# Redesigning a nanobody against a GNAT family N-acetyltransferase

The target, a GNAT family N-acetyltransferase from Eubacteriales: MEKYRKDALNMGIVIRRAEQEDQSELQRLLKYIAALHHAGRPDIFRSGSSKYDAAQLAEILQDERKPVFVAADETRHVFGYAFCIVRESGGDALLNSRRILYVDDLCVEEQSRGRGLGRALLEEVKKHALFLGAQSVELNVWNFNQSAVSFYEHLGFSVQKSILELPLNPSL

The starting nanobody (VHH), 113 residues long: QVQLQESGGGLVQAGGSLRLSCAASGNISVNSDMGWYRQAPGKEREFVAAILGKGGTYYADSVKGRFTISRDNAKNTVYLQMNSLKPEDTAVYYCASYPLRYWGQGTQVTVSS

Co-folded model of the target and the binder:
């Protein structure tokens, strides 16, 4: 058992699958991460949004191929989450078959950072991925969020591929 | 105390079939994810198949189309139907649960050429 997972459990926080009763807490954190993305790239991300409306979130929480993990206490306060998607690709003339667990969104509450909750969430993601026979855990990280980039590098993630952007100026 | 118990292993000729069973104790919810893994001599344990609480299934590429995982919730039992067996399927087969992690003791499958 990982040190950070044990530390979270010692503070009364458990890593578990999200439940429908977690929706209001999940929405609170989804708004937080959306505001972070808007601050980083306001040309790409709208202000004042959440990634999912209530019906969409309810559907995700029932979908076994989109597991959601939470770090939560007994009062159902959610300190962080990981939204995941099981992806299968390849198996054609060009590409080998791959199963991965894609982390679509990972968030730790700002006042809870530095307590190992992000690491504990990712350890549970890794365990689930291994249980399903996935070859890797994959994610996209926005380059403007250098603390997240550093966090994932420290946990052993390496760059698989890059998306490069050449901004265009119509005044020319 | 045994929480998962495998049965149905044995000796079979290549091309043959076997059906493995994994009986789960009542401590393990019928909504648990269940999986089969195998370990051949001198090799690491590897994923074979999984069935999720709501019935979604996953297979290793090496067994897809030949093996079928299923469950009977009334008996709290998971099955692995193994058809078209090959010598490389020879291994100890283990049942496991998730998120409450238990492992069975294993059942030997030997496929002769």
């Amino acid at each position: 058992m990982e040190k950070y997972r044990k530390d979270a459990l010692n503070m009364g926080i458990v890593i578990r699958r999200a439940e429908q009763e977690d929706q209001s807490e999940l929405q609170r954190l989804l708004k937080y991460i959306a505001a972070l993305h808007h601050a980083g790239r306001p040309d790409i991300f709208r202000s004042g949004s959440s990634k999912y409306d209530a019906a969409q979130l309810a559907e995700i929480l029932q979908d076994e191929r989109k597991p959601v993990f939470v770090a939560a206490d007994e009062t159902r306060h959610v300190f962080g989450y990981a939204f995941c998607i099981v992806r299968e690709s390849g198996g054609d003339a060009l590409l080998n078959s791959r199963r991965i667990l894609y982390v679509d969104d990972l968030c730790v509450e700002e006042q809870s950072r530095g307590r190992g909750l992000g690491r504990a969430l990712l350890e549970e993601v890794k365990k689930h991925a291994l249980f399903l026979g996935a070859q890797s855990v994959e994610l996209n990280v926005w380059n403007f969020n250098q603390s997240a980039v550093s966090f994932y590098e420290h946990l052993g993630f390496s760059v698989q591929k890059s998306i490069l952007e050449l901004p265009l100026n119509p005044s020319l | 105390q045994v929480q998962l118990q495998e049965s149905g292993g044995g000796l079979v000729q290549a091309g043959g079939s076997l059906r493995l069973s994994c009986a789960a104790s009542g401590n393990i919810s019928v909504n648990s994810d269940m999986g089969w893994y195998r370990q051949a001599p001198g090799k690491e344990r590897e994923f074979v198949a999984a069935i999720l609480g709501k019935g979604g299934t996953y297979y290793a590429d090496s067994v897809k189309g030949r093996f079928t995982i299923s469950r009977d919730n009334a008996k709290n039992t998971v099955y692995l139907q193994m058809n078209s067996l090959k010598p490389e399927d020879t291994a100890v087969y283990y049942c496991a649960s998730y998120p409450l992690r238990y492992w069975g003791q294993g059942t030997q499958v030997t496929v002769s050429s």

Residues are numbered sequentially along each chain, not by an antibody scheme. The site on the target includes helical residues Lys127, His128, Leu130, Phe131 and Leu132, loop residues Glu64 and Arg65, and strand residues Val86, Glu88 and Arg99. The nanobody's CDR2 lies along the target's Glu64 and Arg65, while CDR3 and the framework meet the helix around Phe131.

All structures and binding outcomes here are computed predictions, not measurements. Each design makes replacements in the nanobody and is compared with the template, the best design so far.

## Design 1: Y58F/Y98S

Y58F/Y98S is predicted to improve binding. In CDR2, Phe58 gives up the tyrosine's hydrogen bond to the target's Arg65 and its contact with Glu88, but still rests on Arg65, Val86, Arg99 and Leu132. Leucine, valine and the aliphatic stems of arginines make a good seat for a ring.

In CDR3, Ser98 keeps only the target's Phe131, whereas tyrosine also reached Glu124, Lys127 and His128. Lost contacts do not explain a gain, though the bulky tyrosine may have fitted awkwardly. Both replacements enter the template.

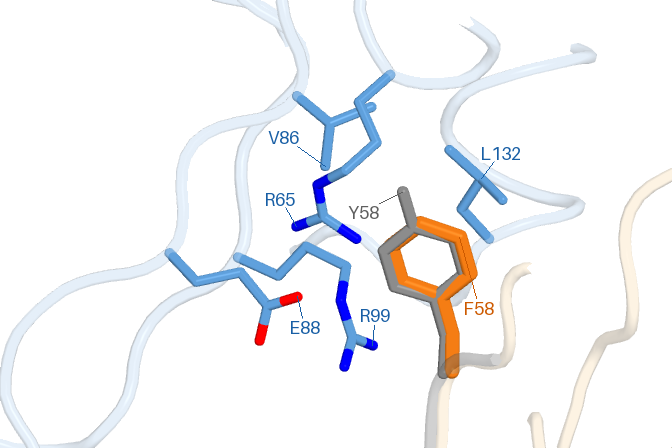
Y58F, with the old side chain in gray, the new one in orange, and target residues Arg65, Val86, Glu88, Arg99 and Leu132 in blue. These views use one predicted model apiece and draw its polar contacts as dashes; only those that persist from model to model count as bonds in the text.

## Design 2: G55P/S98D

G55P/S98D is predicted to bind far worse. Asp98 loses the serine's contact with the target's Phe131, whose ring is a poor partner for a carboxylate. Pro55, like the glycine, only grazes the target's Glu64, but the backbones of binder Gly53 and Lys54 stop hydrogen-bonding to it. Proline's restricted backbone may distort this CDR2 turn.

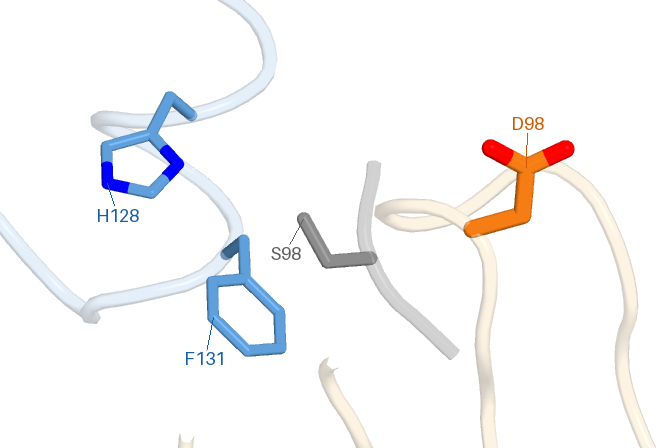
S98D beside target residues His128 and Phe131.

## Design 3: L52H/G53Y

The predicted effect of L52H/G53Y is strongly negative. In CDR2, His52 keeps the leucine's packing against the target's Glu64 and adds hydrogen bonds to Glu64 and Arg17. However, Tyr53 finds no lasting contact, and the backbone bonds from binder positions 53 and 54 to Glu64 disappear. The new side-chain bonds apparently cannot make up for a disturbed loop.

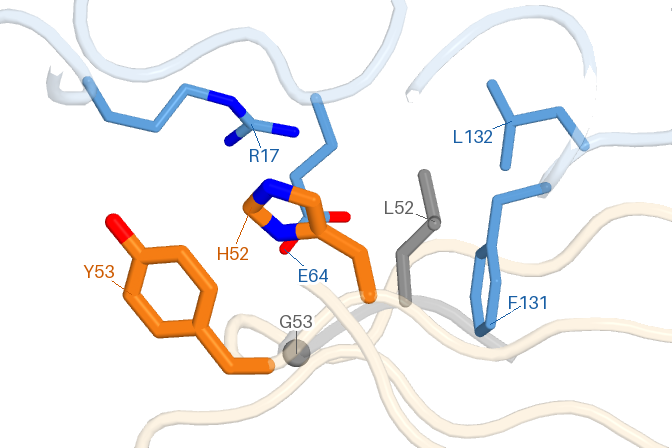
L52H/G53Y with target residues Arg17, Glu64, Phe131 and Leu132.

## Design 4: G53S/F58Y

G53S/F58Y leaves predicted binding about the same, and the template stands. Ser53 loses the glycine's backbone bond to the target's Glu64, while Tyr58 regains its hydrogen bond to the target's Arg65 and its contact with Glu88. The changes may cancel, or both may be minor. Either aromatic ring seems acceptable at 58.

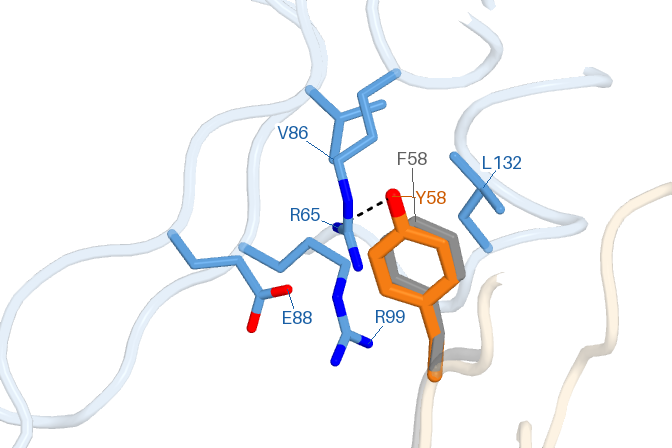
F58Y among target residues Arg65, Val86, Glu88, Arg99 and Leu132.

## Design 5: K54R/L100P

K54R/L100P comes out roughly level in the prediction and is not adopted. Arg54 keeps the positive charge, packing and backbone bond at the target's Glu64, but rests against Gln62 instead of hydrogen-bonding to its backbone. In CDR3, Pro100 gives up the leucine's contacts with the target's Leu130 and Phe131. Binder Arg101 gains a salt bridge to the target's Glu124 and contact with Lys127, which may compensate.

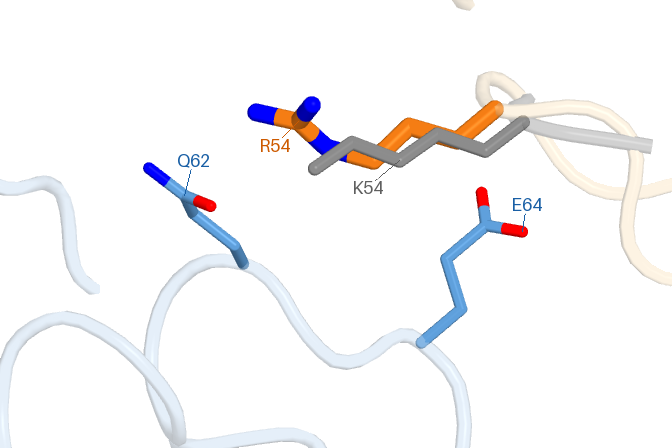
K54R next to target residues Gln62 and Glu64.

## Design 6: F58M/A96M

F58M/A96M is predicted to impair binding. Met58 touches the same target residues as the phenylalanine, and Met96 in CDR3 presses on the target's Phe131, which alanine hardly reached. The contacts alone do not explain the loss. A flexible chain may replace a flat ring poorly at 58, or position 96 may be short of room.

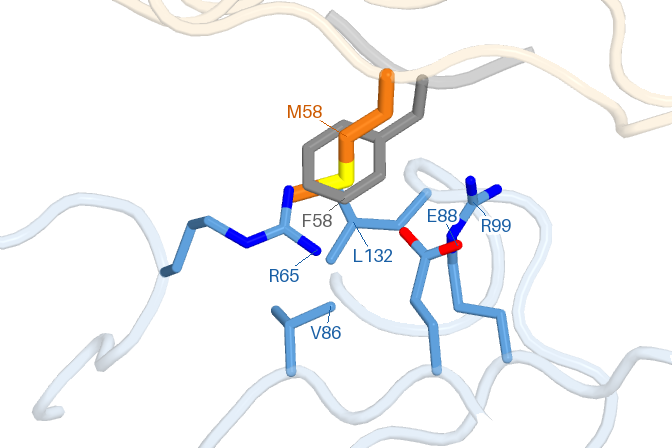
F58M with target residues Arg65, Val86, Glu88, Arg99 and Leu132.

## Design 7: A50S/Y59L

A50S/Y59L falls far behind in the prediction. In CDR2, Ser50 stays against the target's Phe131 and adds a hydrogen bond to its backbone, while Leu59 loses the backbone bond that tyrosine made to the target's Arg99. Burying a hydroxyl beside a hydrophobic ring may be costly, and the smaller residue at 59 may let the backbone shift.

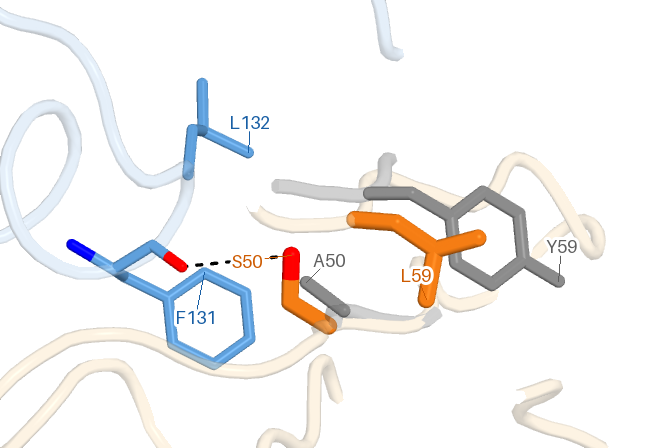
A50S/Y59L with target residues Phe131 and Leu132.

## Design 8: K54R/P99V

K54R/P99V is predicted to bind worse. Arg54 holds on to the target's Glu64 but loses the lysine's bond to Gln62. Pro99 only brushed the target's Glu124 and Lys127, and Val99 makes no stable contact. Since K54R was tolerated in design 5, suspicion falls on losing the proline, which may brace CDR3, although neither design tests one replacement alone.

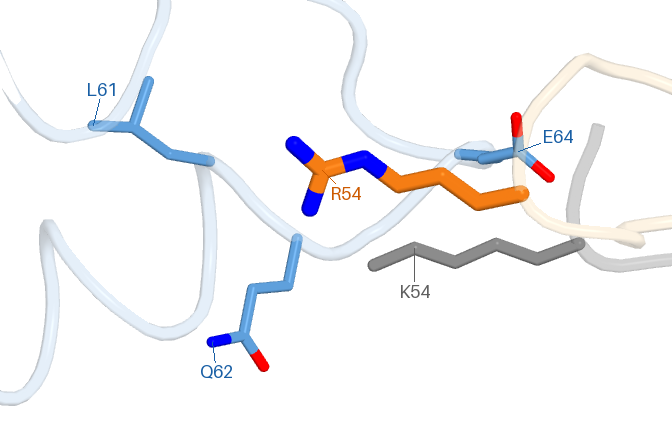
K54R near target residues Leu61, Gln62 and Glu64.

## Design 9: L52R/A96V

L52R/A96V is predicted to impair binding severely. Arg52 keeps the leucine's contact with the target's Glu64, bonds to its backbone and reaches His128, but brings a positive charge close to Arg17. Val96 moves into contact with the target's Phe131. Framework Tyr37 leaves that ring, and its hydrogen bond moves from the backbone of Phe131 to that of Leu130. Repulsion and crowding are both plausible causes.

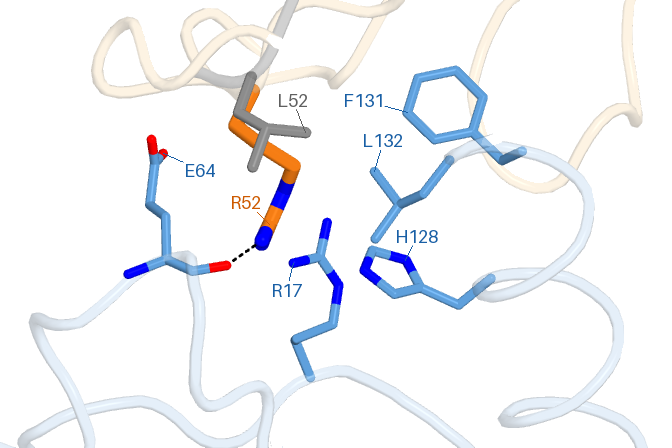
L52R with target residues Arg17, Glu64, His128, Phe131 and Leu132.

## Design 10: M34Q/A50G

For M34Q/A50G, the predicted effect is negative. Gly50 lacks the methyl group that rested on the target's Phe131. Binder Tyr37 and Ser98 also stop packing on that ring, although Pro99 gains contact with it. Gln34 in CDR1 scarcely touches the target, like the methionine, but this position usually faces the nanobody core, where a polar amide is unfavorable.

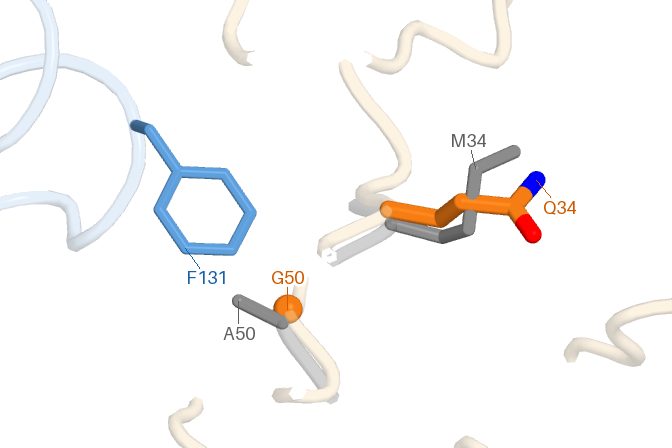
M34Q/A50G with target residue Phe131.

## Design 11: L52I/L100Y

L52I/L100Y is predicted to bind much worse. Ile52 adds the target's Phe131 and Leu132 to the leucine's contact with Glu64, but binder Gly53 loses its backbone bond to Glu64 and Lys54 no longer packs against it. Branching near the backbone may displace the loop. Tyr100 loses the leucine's hold on the target's Leu130 and Phe131, a loss tolerated in design 5, though Arg101 may have compensated there.

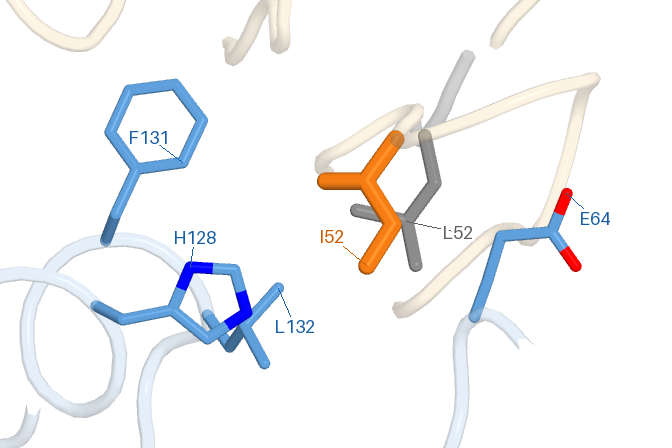
L52I among target residues Glu64, His128, Phe131 and Leu132.

## Design 12: F58H/S98N

F58H/S98N comes out behind in the prediction. The smaller, more polar His58 retains the target's Arg99 and Leu132 but loses Arg65 and Val86. Asn98 keeps the serine's contact with the target's Phe131 and adds a hydrogen bond to His128, and binder Arg101 pairs with the target's Glu124. Poorer packing at 58 probably outweighs these additions.

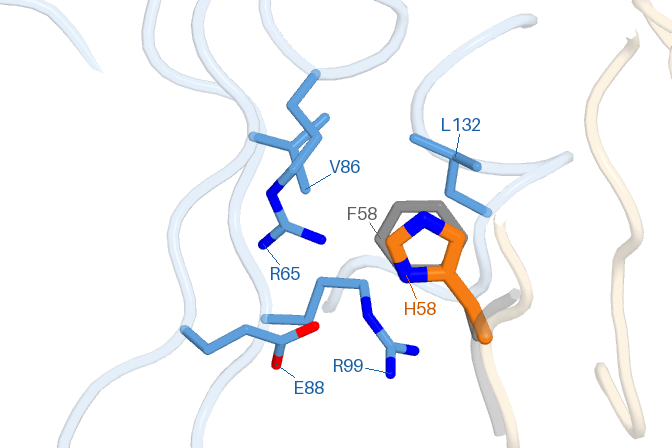
F58H with target residues Arg65, Val86, Glu88, Arg99 and Leu132.

## Design 13: G56T/S98N

G56T/S98N is predicted to bind better. In CDR2, Thr56 preserves the glycine's backbone bond to the target's Glu64, adds a side-chain hydrogen bond to it, and packs against Glu64 and Arg65. Threonine suits this spot, offering a hydroxyl for the carboxylate and a methyl for the nearby carbon atoms.

Asn98 again bonds to the target's His128 while touching Phe131. The share of each replacement is unknown, and both enter the template.

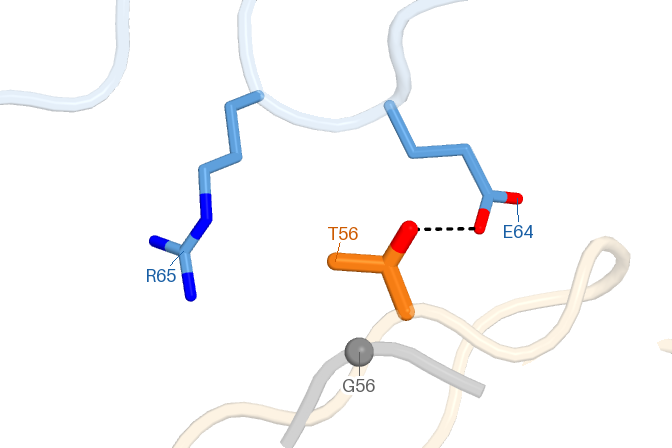
G56T beside target residues Glu64 and Arg65.

## Design 14: G55K/N98W

The predicted effect of G55K/N98W is sharply negative. In the new template, Gly55 makes a backbone bond to the target's Glu64. Lys55 loses it despite its complementary charge, perhaps because the turn needs glycine's flexibility.

Trp98 spreads across the target's Lys127, His128 and Phe131 but forfeits the hydrogen bond to His128. Binder Pro99 and Leu100 lose the target's Lys127 and Leu130, respectively, suggesting that the large ring pushes CDR3 aside.

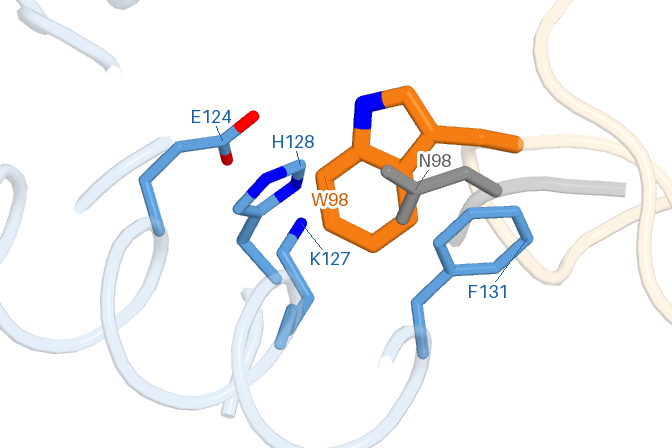
N98W with target residues Glu124, Lys127, His128 and Phe131.

## Design 15: D33V/A50V

D33V/A50V comes out far behind in the prediction. In CDR1, Val33 still touches the target's Phe131 and removes a negative charge near Glu64, while Val50 extends the alanine's contact from Phe131 to Leu132. Both look helpful locally, yet binder Leu52 slips from Phe131 to Leu132, and Gly55 and Asn98 lose their bonds to Glu64 and His128. The branched side chains may disturb how the helix sits.

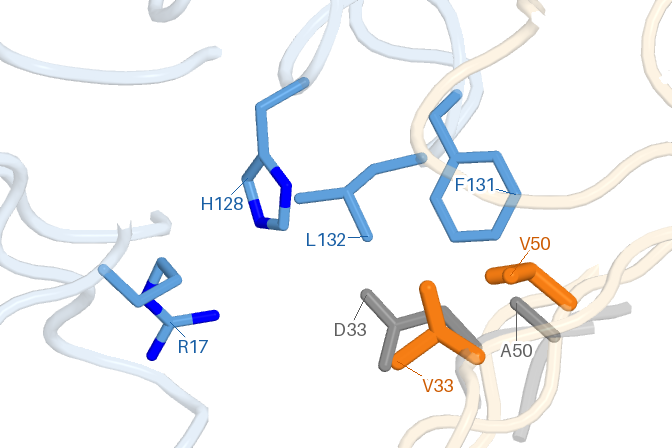
D33V/A50V with target residues Arg17, His128, Phe131 and Leu132.

## Design 16: T57Y/A96W

T57Y/A96W is predicted to impair binding. In CDR2, Tyr57 loses the threonine's backbone bond to the target's Arg65. Trp96 presses on the target's Phe131, far closer than alanine came, and binder Tyr37 again shifts its hydrogen bond to the backbone of Leu130. Binder Pro99 and Leu100 lose Lys127 and Leu130, a pattern consistent with crowding.

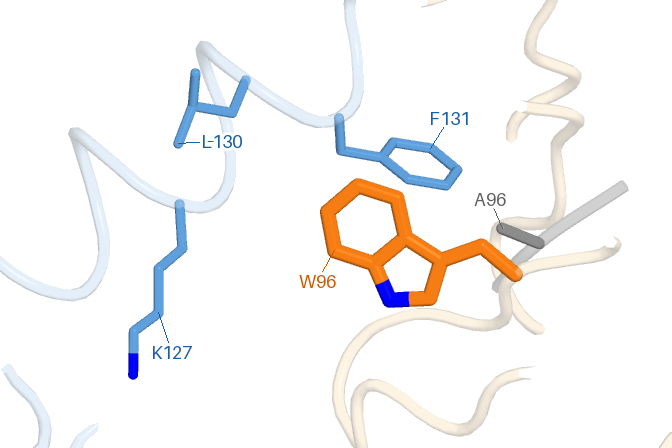
A96W near target residues Lys127, Leu130 and Phe131.

## The best design

Design 13 is the best overall, differing from the start by G56T/Y58F/Y98N. It is predicted to bind far better than the starting nanobody, and its interface is modelled with confidence.

Its sequence: QVQLQESGGGLVQAGGSLRLSCAASGNISVNSDMGWYRQAPGKEREFVAAILGKGTTFYADSVKGRFTISRDNAKNTVYLQMNSLKPEDTAVYYCASNPLRYWGQGTQVTVSS

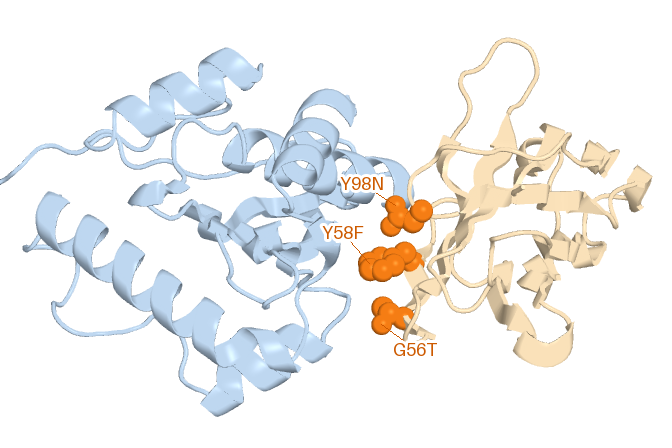
The final complex, with the target in pale blue, the nanobody in pale orange, and side chains that differ from the start as orange spheres.

## What this target wants from a binder

Because replacements came in pairs, preferences at single positions are inferences. At the target's Glu64 and Arg65, the predictions favor an intact CDR2 turn, with binder residues 53 to 57 offering backbone hydrogen bonds. That means leucine at 52, glycine at 53 (serine may be tolerated), lysine or arginine at 54, glycine at 55, and threonine at 56 and 57. Position 58 favors phenylalanine or tyrosine against the target's Arg65, Val86, Arg99 and Leu132, with Tyr59 keeping its backbone bond to Arg99.

Around the target's Phe131, the predictions favor a close fit over added bulk. Binder Tyr37 bonds to its backbone, Phe47 covers neighboring Leu132 and Gly133, and alanine is preferred at 50 and 96. Position 98 suits a small, neutral polar residue, such as asparagine bonding to the target's His128, with Pro99 and Leu100 lying along the helix.

The predictions argue against replacing Gly55, placing a positive charge at 52 near the target's Arg17, enlarging 50 or 96, and putting an acid or a large ring at 98. Added contacts tend not to pay when they displace the hydrogen bonds already holding the binder to Glu64 and the helix.